User: What surface does this nanobody cover on its target, a transposase family protein from Escherichia coli?

Target: MELKKLMEHISIIPDYRQAWKVEHKLSDILLLTICAVISGAEGWEDIEDLGETHLNFLKQYGDFENGIPVHDTIARVVAGAYTLL

Starting nanobody: QVQLQESGGGLVQAGGSLRLSCAASGSIDDNYFLTWYRQAPGKQREWVATMLFSTMLMYASSVEGRFTLSRDNAKNTVYLQMNSLKPEDTAVYYCNLLYGGGAYWGQGTQVTVSS

Computed backbone of the complex, before any changes:
Amino acid sequence: MELKKLMEHISIIPDYRQAWKVEHKLSDILLLTICAVISGAEGWEDIEDLGETHLNFLKQYGDFENGIPVHDTIARVVAGAYTLL
Amino acid sequence: QVQLQESGGGLVQAGGSLRLSCAASGSIDDNYFLTWYRQAPGKQREWVATMLFSTMLMYASSVEGRFTLSRDNAKNTVYLQMNSLKPEDTAVYYCNLLYGGGAYWGQGTQVTVSS
């Protein structure tokens, strides 16, 4: 899988949230989730944990200066994303 | 609340094909990650393919070009079409669903590819 192609696909998904209220863009949360799933995450808590473990890698492709969002935030953002596709 | 059932596994000769199904019970919308993993005896679980939001498809390099994800909305079922099977594809295949703040797993279906 080519990460560059992946980023092209997820970057076109509009963020349904108001931009001024968010610490992490939808594209960054999707990048995190996808990378964790590929690494074998079993659920949302694993996604947060794998994000922390691979933070330096994620920073190369997304904005994680504020660290990794907590798992409840990841799950809620992903749960709301479909309505924009 | 959501239950997953895998099916379609079996014994096949190298070069053959199988279609796996992951059927979800209940009412779900398209805000999900549905992922196929596989695990061979004595090995770590391996990512195979993911359907994101019912439209975006991603494959591990080891299966790209041979395996295809698809779905049937009327049946709440995601399929993994496996062509050109190799002995190294032998494993228990699991589907995983990340949906609505939860994570759900099927029981697995055995795929055995003989040479």

Model: It covers a mostly helical face, including a hydrophobic patch around target Ile34 and Val37, the loop leading to Trp44, and the helix bearing Val78 and Tyr82. Every structure and effect described here comes from a computed model of the interface, and none is measured. Residues are numbered sequentially along each chain, without an antibody scheme. Each variant is compared with the template, the best design up to that point.

User: What do Thr50→Ile and Tyr59→Ile do in CDR2?

Model: They are predicted to impair binding severely. Binder Thr50 only grazes target Val37, and binder Tyr59 has no consistent partner. The variant cannot be placed reliably on the target, and those sparse contacts do not explain why.

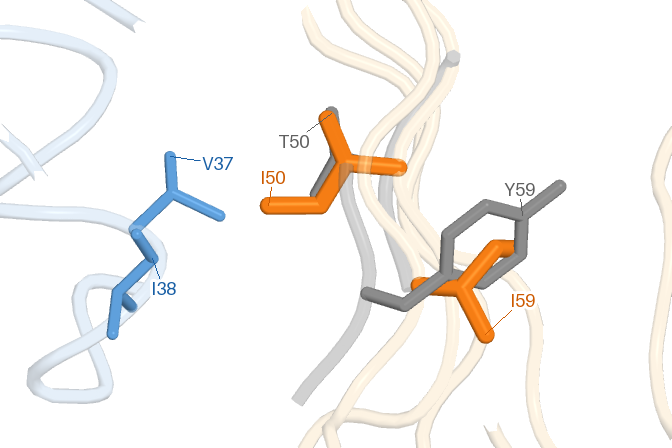
Thr50→Ile and Tyr59→Ile are shown near target Val37 and Ile38, with old side chains gray, new ones orange and target residues blue. The close-ups each come from a single predicted structure, whose polar contacts are dashed; a bond that most other predictions lack is treated as absent in the text.

User: How about Phe33→Tyr, Phe53→Val and Gly102→Val, one in each CDR?

Model: The calculation strongly disfavors them and finds no dependable binding arrangement. In the template, both phenylalanines lie against hydrophobic target residues, including Leu30 and Val78, while the Gly102 backbone hydrogen-bonds to target Trp44. Burying a hydroxyl, removing a ring or restricting the loop could each be costly.

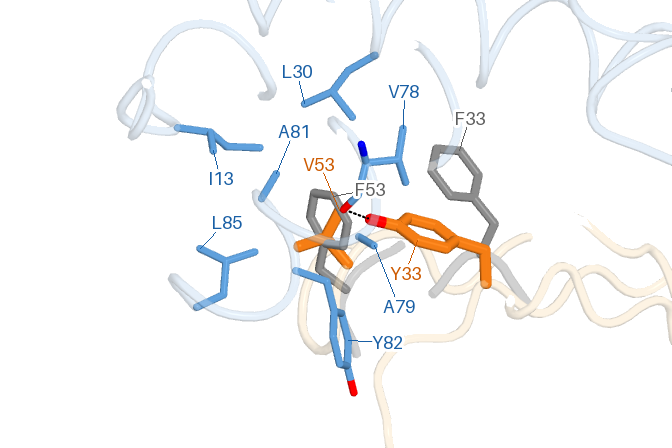
Phe33→Tyr and Phe53→Val appear among target residues including Ile13, Leu30, Val78 and Tyr82.

User: And Asp30→Glu in CDR1 with Thr50→Val in CDR2?

Model: Predicted binding is greatly reduced. Binder Asp30 hydrogen-bonds to target Tyr82, which a longer side chain might disturb, and valine removes the Thr50 hydroxyl near target Val37. The modelled complex is too uncertain to show whether either matters.

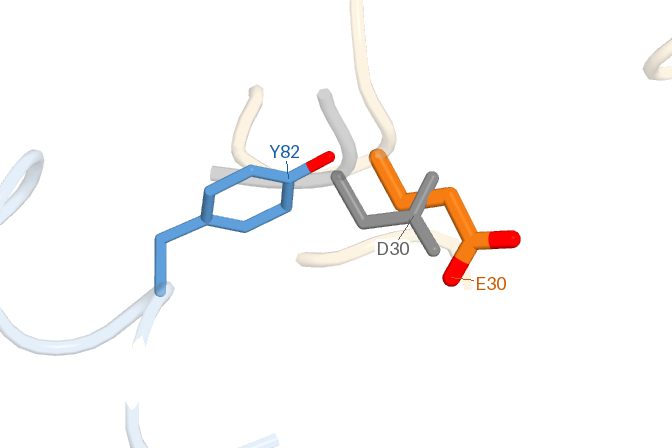
Asp30→Glu is shown beside target Tyr82.

User: What happens with Thr35→Tyr in CDR1 and Asn96→Tyr in CDR3?

Model: This is a far poorer predicted binder, with no trustworthy placement. Binder Thr35 rests against target Val37, and binder Asn96 skims target Glu42. Two large rings may simply not fit where these small side chains sit.

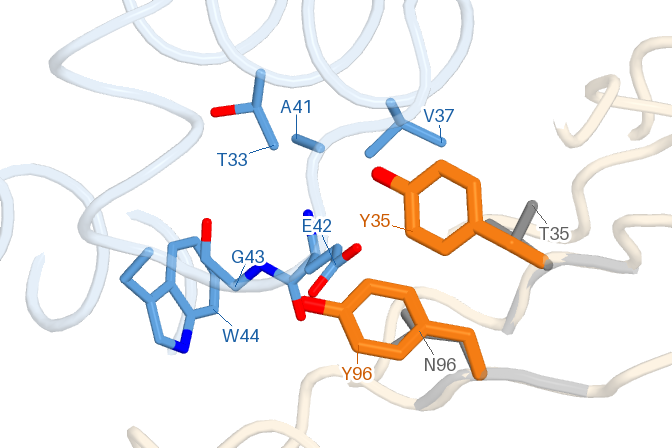
Asn96→Tyr and Thr35→Tyr are laid onto the template's pose, near target Thr33, Val37, Glu42 and Trp44.

User: What about Asp30→Phe and Asn31→Gln in CDR1, plus Asn96→Lys?

Model: They are heavily disfavored by the calculation, so the starting design remains the template. Binder positions 30 and 31 lose their hydrogen bonds around target Ala79 and Tyr82. Binder Asp29 gains one to Tyr82 and Lys96 bonds to the backbone of target Ala41, but framework Arg45 and Trp105 each lose a contact with target Glu42. The gains apparently fail to cover the losses.

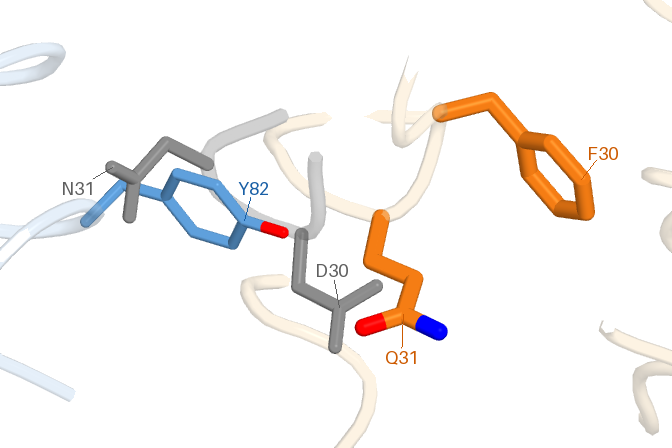
Asn31→Gln and Asp30→Phe appear beside target Tyr82, with the old binder laid onto the new pose.

User: What does Gly101→Tyr do in CDR3?

Model: It is predicted to improve binding, and this variant becomes the template. Glycine only brushes target Trp44 and Ala75, whereas tyrosine lies against Asp72, Ala75 and Arg76. The backbone of binder Gly100 also gains a hydrogen bond to target Trp44. A broad ring with a polar tip probably suits this partly charged helix surface.

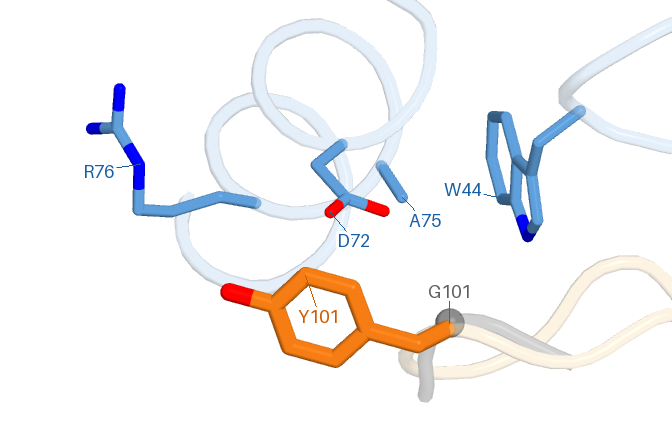
Gly101→Tyr is shown with target Trp44, Asp72, Ala75 and Arg76.

User: How do Asn31→Gly and Phe33→Leu fare in CDR1?

Model: The pair is favored by the calculation and carried forward. Binder position 31 gives up its hydrogen bonds to the target backbone, and Leu33 keeps only Thr33 of the phenylalanine's four target partners. Meanwhile, binder Asp29 settles against target Tyr82, and binder Asn96 bonds to the backbone of target Glu42. Smaller residues may let the nanobody seat differently, though neither substitution can be credited alone.

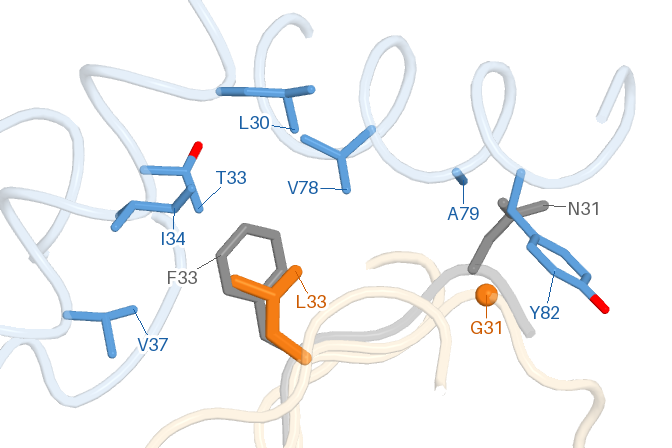
Phe33→Leu and Asn31→Gly appear with target residues including Thr33, Val78, Ala79 and Tyr82.

User: And Tyr59→Arg in CDR2 with Gly102→Asp in CDR3?

Model: Predicted binding is reduced. Binder position 59 loses a faint contact with target Met1, and binder Met56 slips off target Ile10. Asp102 retains the backbone hydrogen bond to target Trp44, so the cost may lie in lost packing, added charges or a stiffer CDR3.

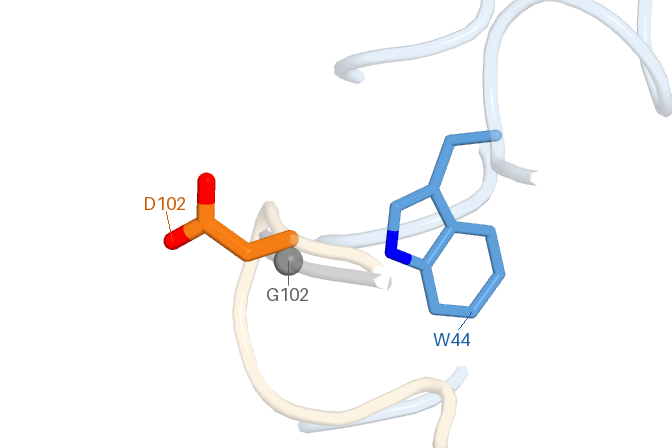
Gly102→Asp is shown beside target Trp44.

User: What is the effect of Met56→Leu in CDR2?

Model: Predicted binding is essentially unchanged, and the template keeps methionine. The shorter, branched leucine still meets target His9 but no longer Ile10, suggesting that the Ile10 contact contributes little.

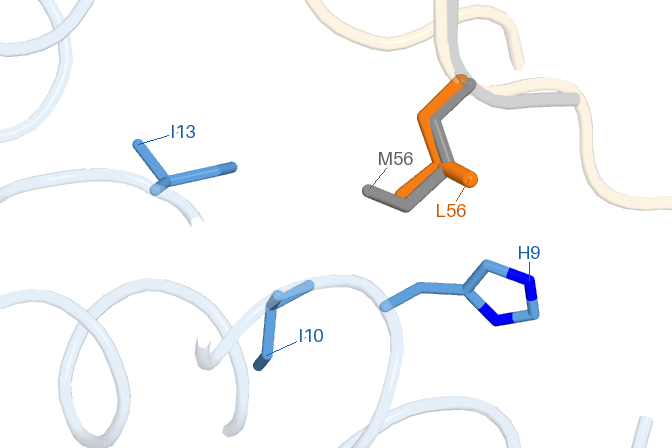
Met56→Leu appears with target His9, Ile10 and Ile13.

User: What about Gly31→Asn in CDR1, with Tyr101→Gly and Ala103→Gly in CDR3?

Model: Together they are predicted to impair binding sharply, leaving no reliable model of the complex. They remove the binder's ring from target Asp72, Ala75 and Arg76, and trim a residue that lightly meets target Glu42 and Gly43. The resulting run of glycines may also make CDR3 too flexible, while the share due to Asn31 is unclear.

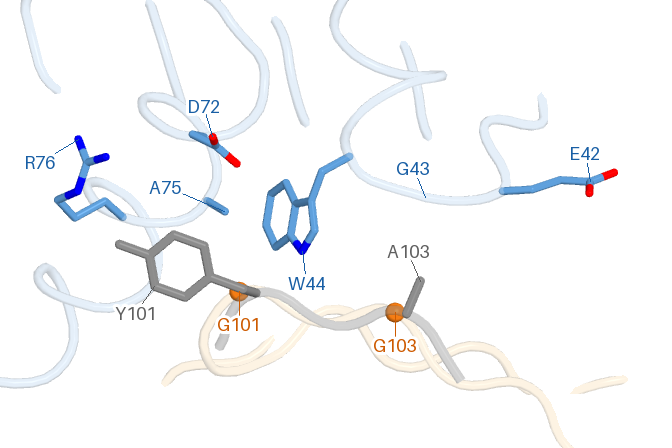
Tyr101→Gly and Ala103→Gly are shown with target Glu42, Gly43, Trp44, Asp72, Ala75 and Arg76.

User: How does Phe53→Met with Gly102→Ser compare?

Model: That variant is a poorer predicted binder. Methionine keeps contact with target Val78, Ala81 and Leu85 but loses Ile13 and Tyr82, so a flexible chain seems to fill this site less well than a ring. Serine preserves the backbone bond to target Trp44, although it could carry its own cost.

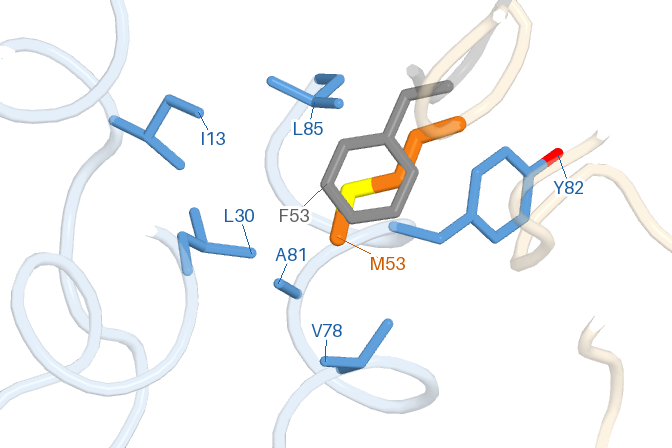
Phe53→Met appears among target Ile13, Leu30, Val78, Ala81, Tyr82 and Leu85.

User: What follows from Asp29→Thr and Asp30→Leu in CDR1, with Leu98→Thr in CDR3?

Model: Predicted binding is much reduced. Binder Thr29 still meets target Tyr82, but Leu30 does not, and Thr98 keeps target Trp44 while losing Gly43. Binder Tyr101 also loses target Arg76, and the Gly102 backbone bond to Trp44 disappears. Leucine's bulk at 98 may help position CDR3, but this variant does not isolate it.

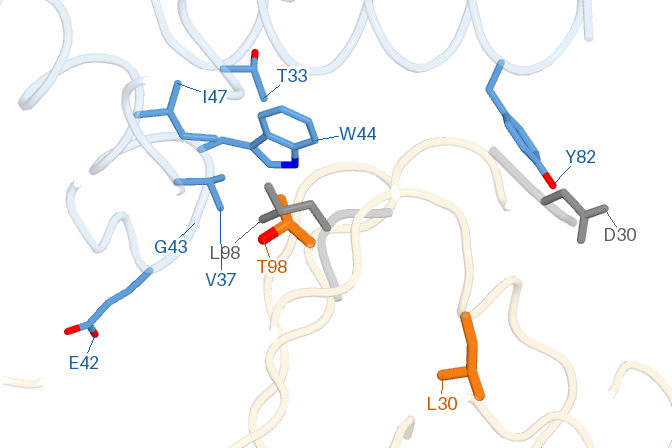
Leu98→Thr and Asp30→Leu are shown with target residues including Gly43, Trp44 and Tyr82.

User: And Asp30→His, together with Ser54→Asp and Thr55→Ile in CDR2?

Model: Predicted binding is improved, and all three enter the template. Binder His30 lies against target Tyr82 as aspartate does. Two previously unengaged binder positions find partners: Asp54 hydrogen-bonds to target Tyr82, and Ile55 meets target Ile13. Pairing a carboxylate with a tyrosine and one aliphatic chain with another plausibly extends the interface.

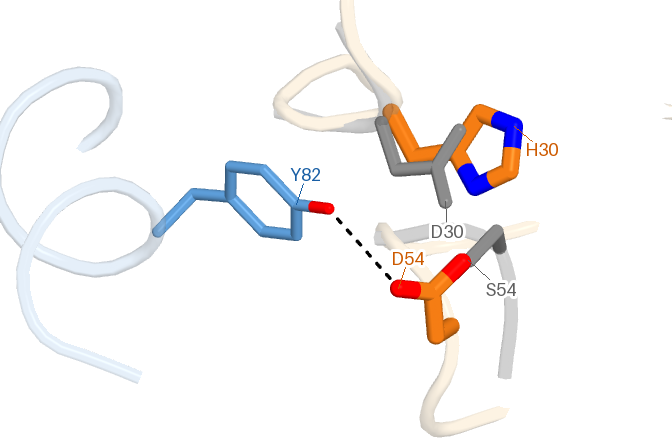
Asp30→His and Ser54→Asp appear beside target Tyr82.

User: What do Leu33→Asp, Gly100→Arg and Tyr101→Phe do?

Model: They make a much poorer predicted binder, whose position on the target is uncertain. Binder Asp33 would put a charge near hydrophobic target Ile34, Val37 and Val78. In CDR3, arginine might disturb the backbone bond to target Trp44, and phenylalanine lacks a hydroxyl for the polar surface around target Asp72 and Arg76. Any of these could contribute.

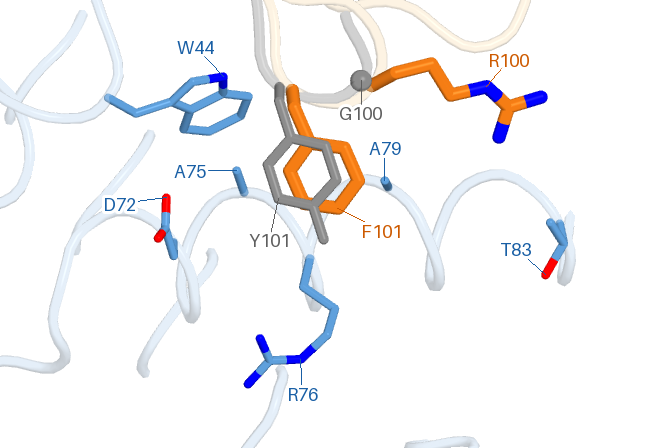
Tyr101→Phe and Gly100→Arg are shown with target residues including Trp44, Asp72, Ala75 and Arg76.

User: How does Tyr99→Ser fare in CDR3?

Model: It is disfavored by the calculation. Tyrosine hardly meets target Trp44, while serine bonds to it through the backbone, and binder Tyr32 gains packing. However, binder Asn96 and Gly100 lose their hydrogen bonds, and Tyr101 loses target Asp72. The ring at 99 may therefore support the shape of the loop.

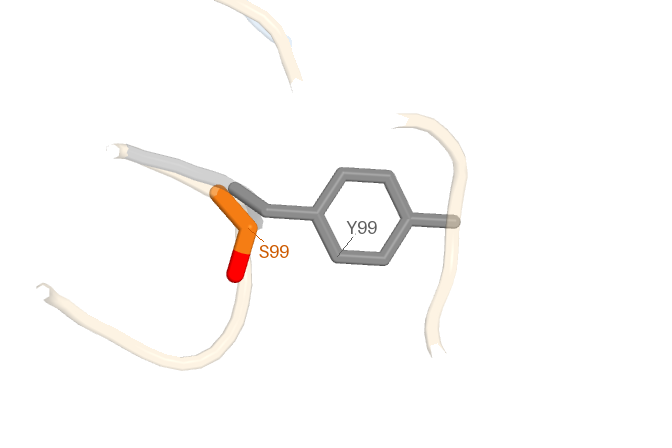
Tyr99→Ser is shown with no target residue close enough to draw.

User: And Tyr99→Trp?

Model: Predicted binding stays about the same, so tyrosine remains. Both rings make only glancing contact with target Trp44. Taken with the serine result, this suggests that aromatic bulk here matters mainly within the binder.

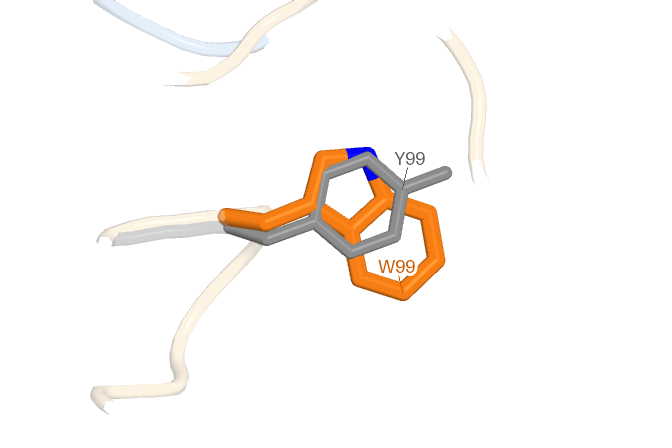
Tyr99→Trp appears alone, as no target residue is near enough to draw.

User: What does His30→Asp do?

Model: It leaves predicted binding practically unchanged, and the template keeps histidine. Aspartate rests against target Ala79 instead of Tyr82. Because this undoes Asp30→His with little effect, the earlier gain probably comes from Ser54→Asp, Thr55→Ile or both.

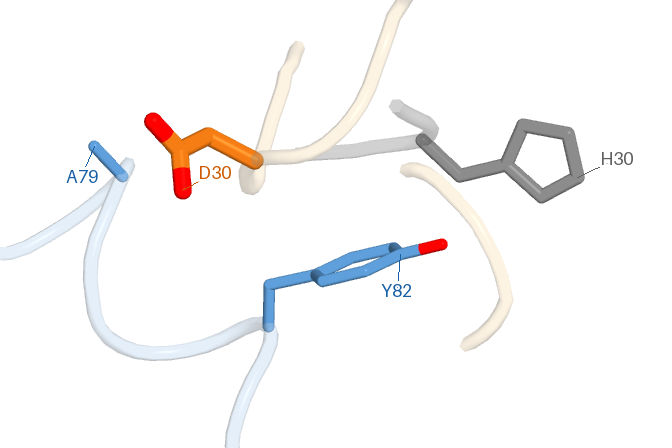
His30→Asp is shown near target Ala79 and Tyr82, with the old binder laid onto the new pose.

User: Which design comes out best overall?

Model: The one carrying Asp30→His, Asn31→Gly, Phe33→Leu, Ser54→Asp, Thr55→Ile and Gly101→Tyr. It is a far better predicted binder than the starting nanobody, and its interface is modelled with confidence.

Final nanobody: QVQLQESGGGLVQAGGSLRLSCAASGSIDHGYLLTWYRQAPGKQREWVATMLFDIMLMYASSVEGRFTLSRDNAKNTVYLQMNSLKPEDTAVYYCNLLYGYGAYWGQGTQVTVSS

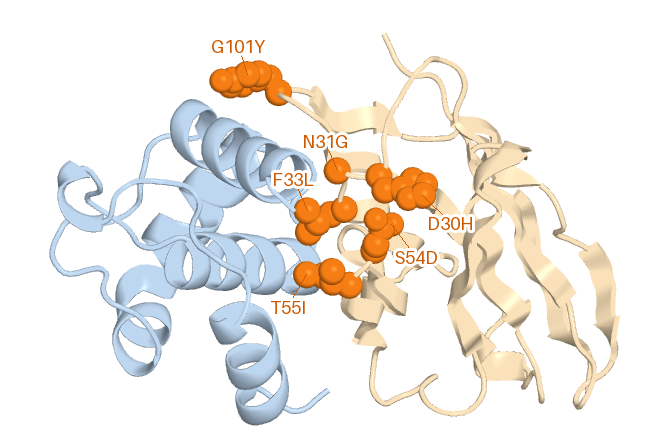
The whole final complex is shown with the target pale blue, the binder pale orange and side chains that differ from the start as orange spheres.

User: What does this target want from a binder?

Model: The predictions favor aromatic rings against its helices: binder Tyr101 on target Asp72, Ala75 and Arg76, the one gain traced to a single substitution, and binder Phe53 on target Val78, Ala81, Tyr82 and Leu85. They also favor a hydrogen-bond acceptor at binder position 54 together with an aliphatic side chain at 55, and the smaller Gly31 and Leu33 as a pair.

The rest of the modelled interface draws on the framework and CDR3. Binder Tyr37, Arg45, Asn96 and Trp105 hydrogen-bond to the target backbone from Val37 to Glu42, and Arg45 forms a salt bridge with Glu42. Binder Trp47 covers target Val37 and Ile38, while binder Leu98 and the backbones of Gly100 and Gly102 hold target Trp44.

In the binder, the calculation tolerates histidine or aspartate at 30, methionine or leucine at 56, and tyrosine or tryptophan at 99, where serine is disfavored. It also argues against large rings at 35 and 96, a charge at 33, shrinking Phe53 or Leu98, and replacing Thr50 or Gly102, although those cautions all come from combined substitutions.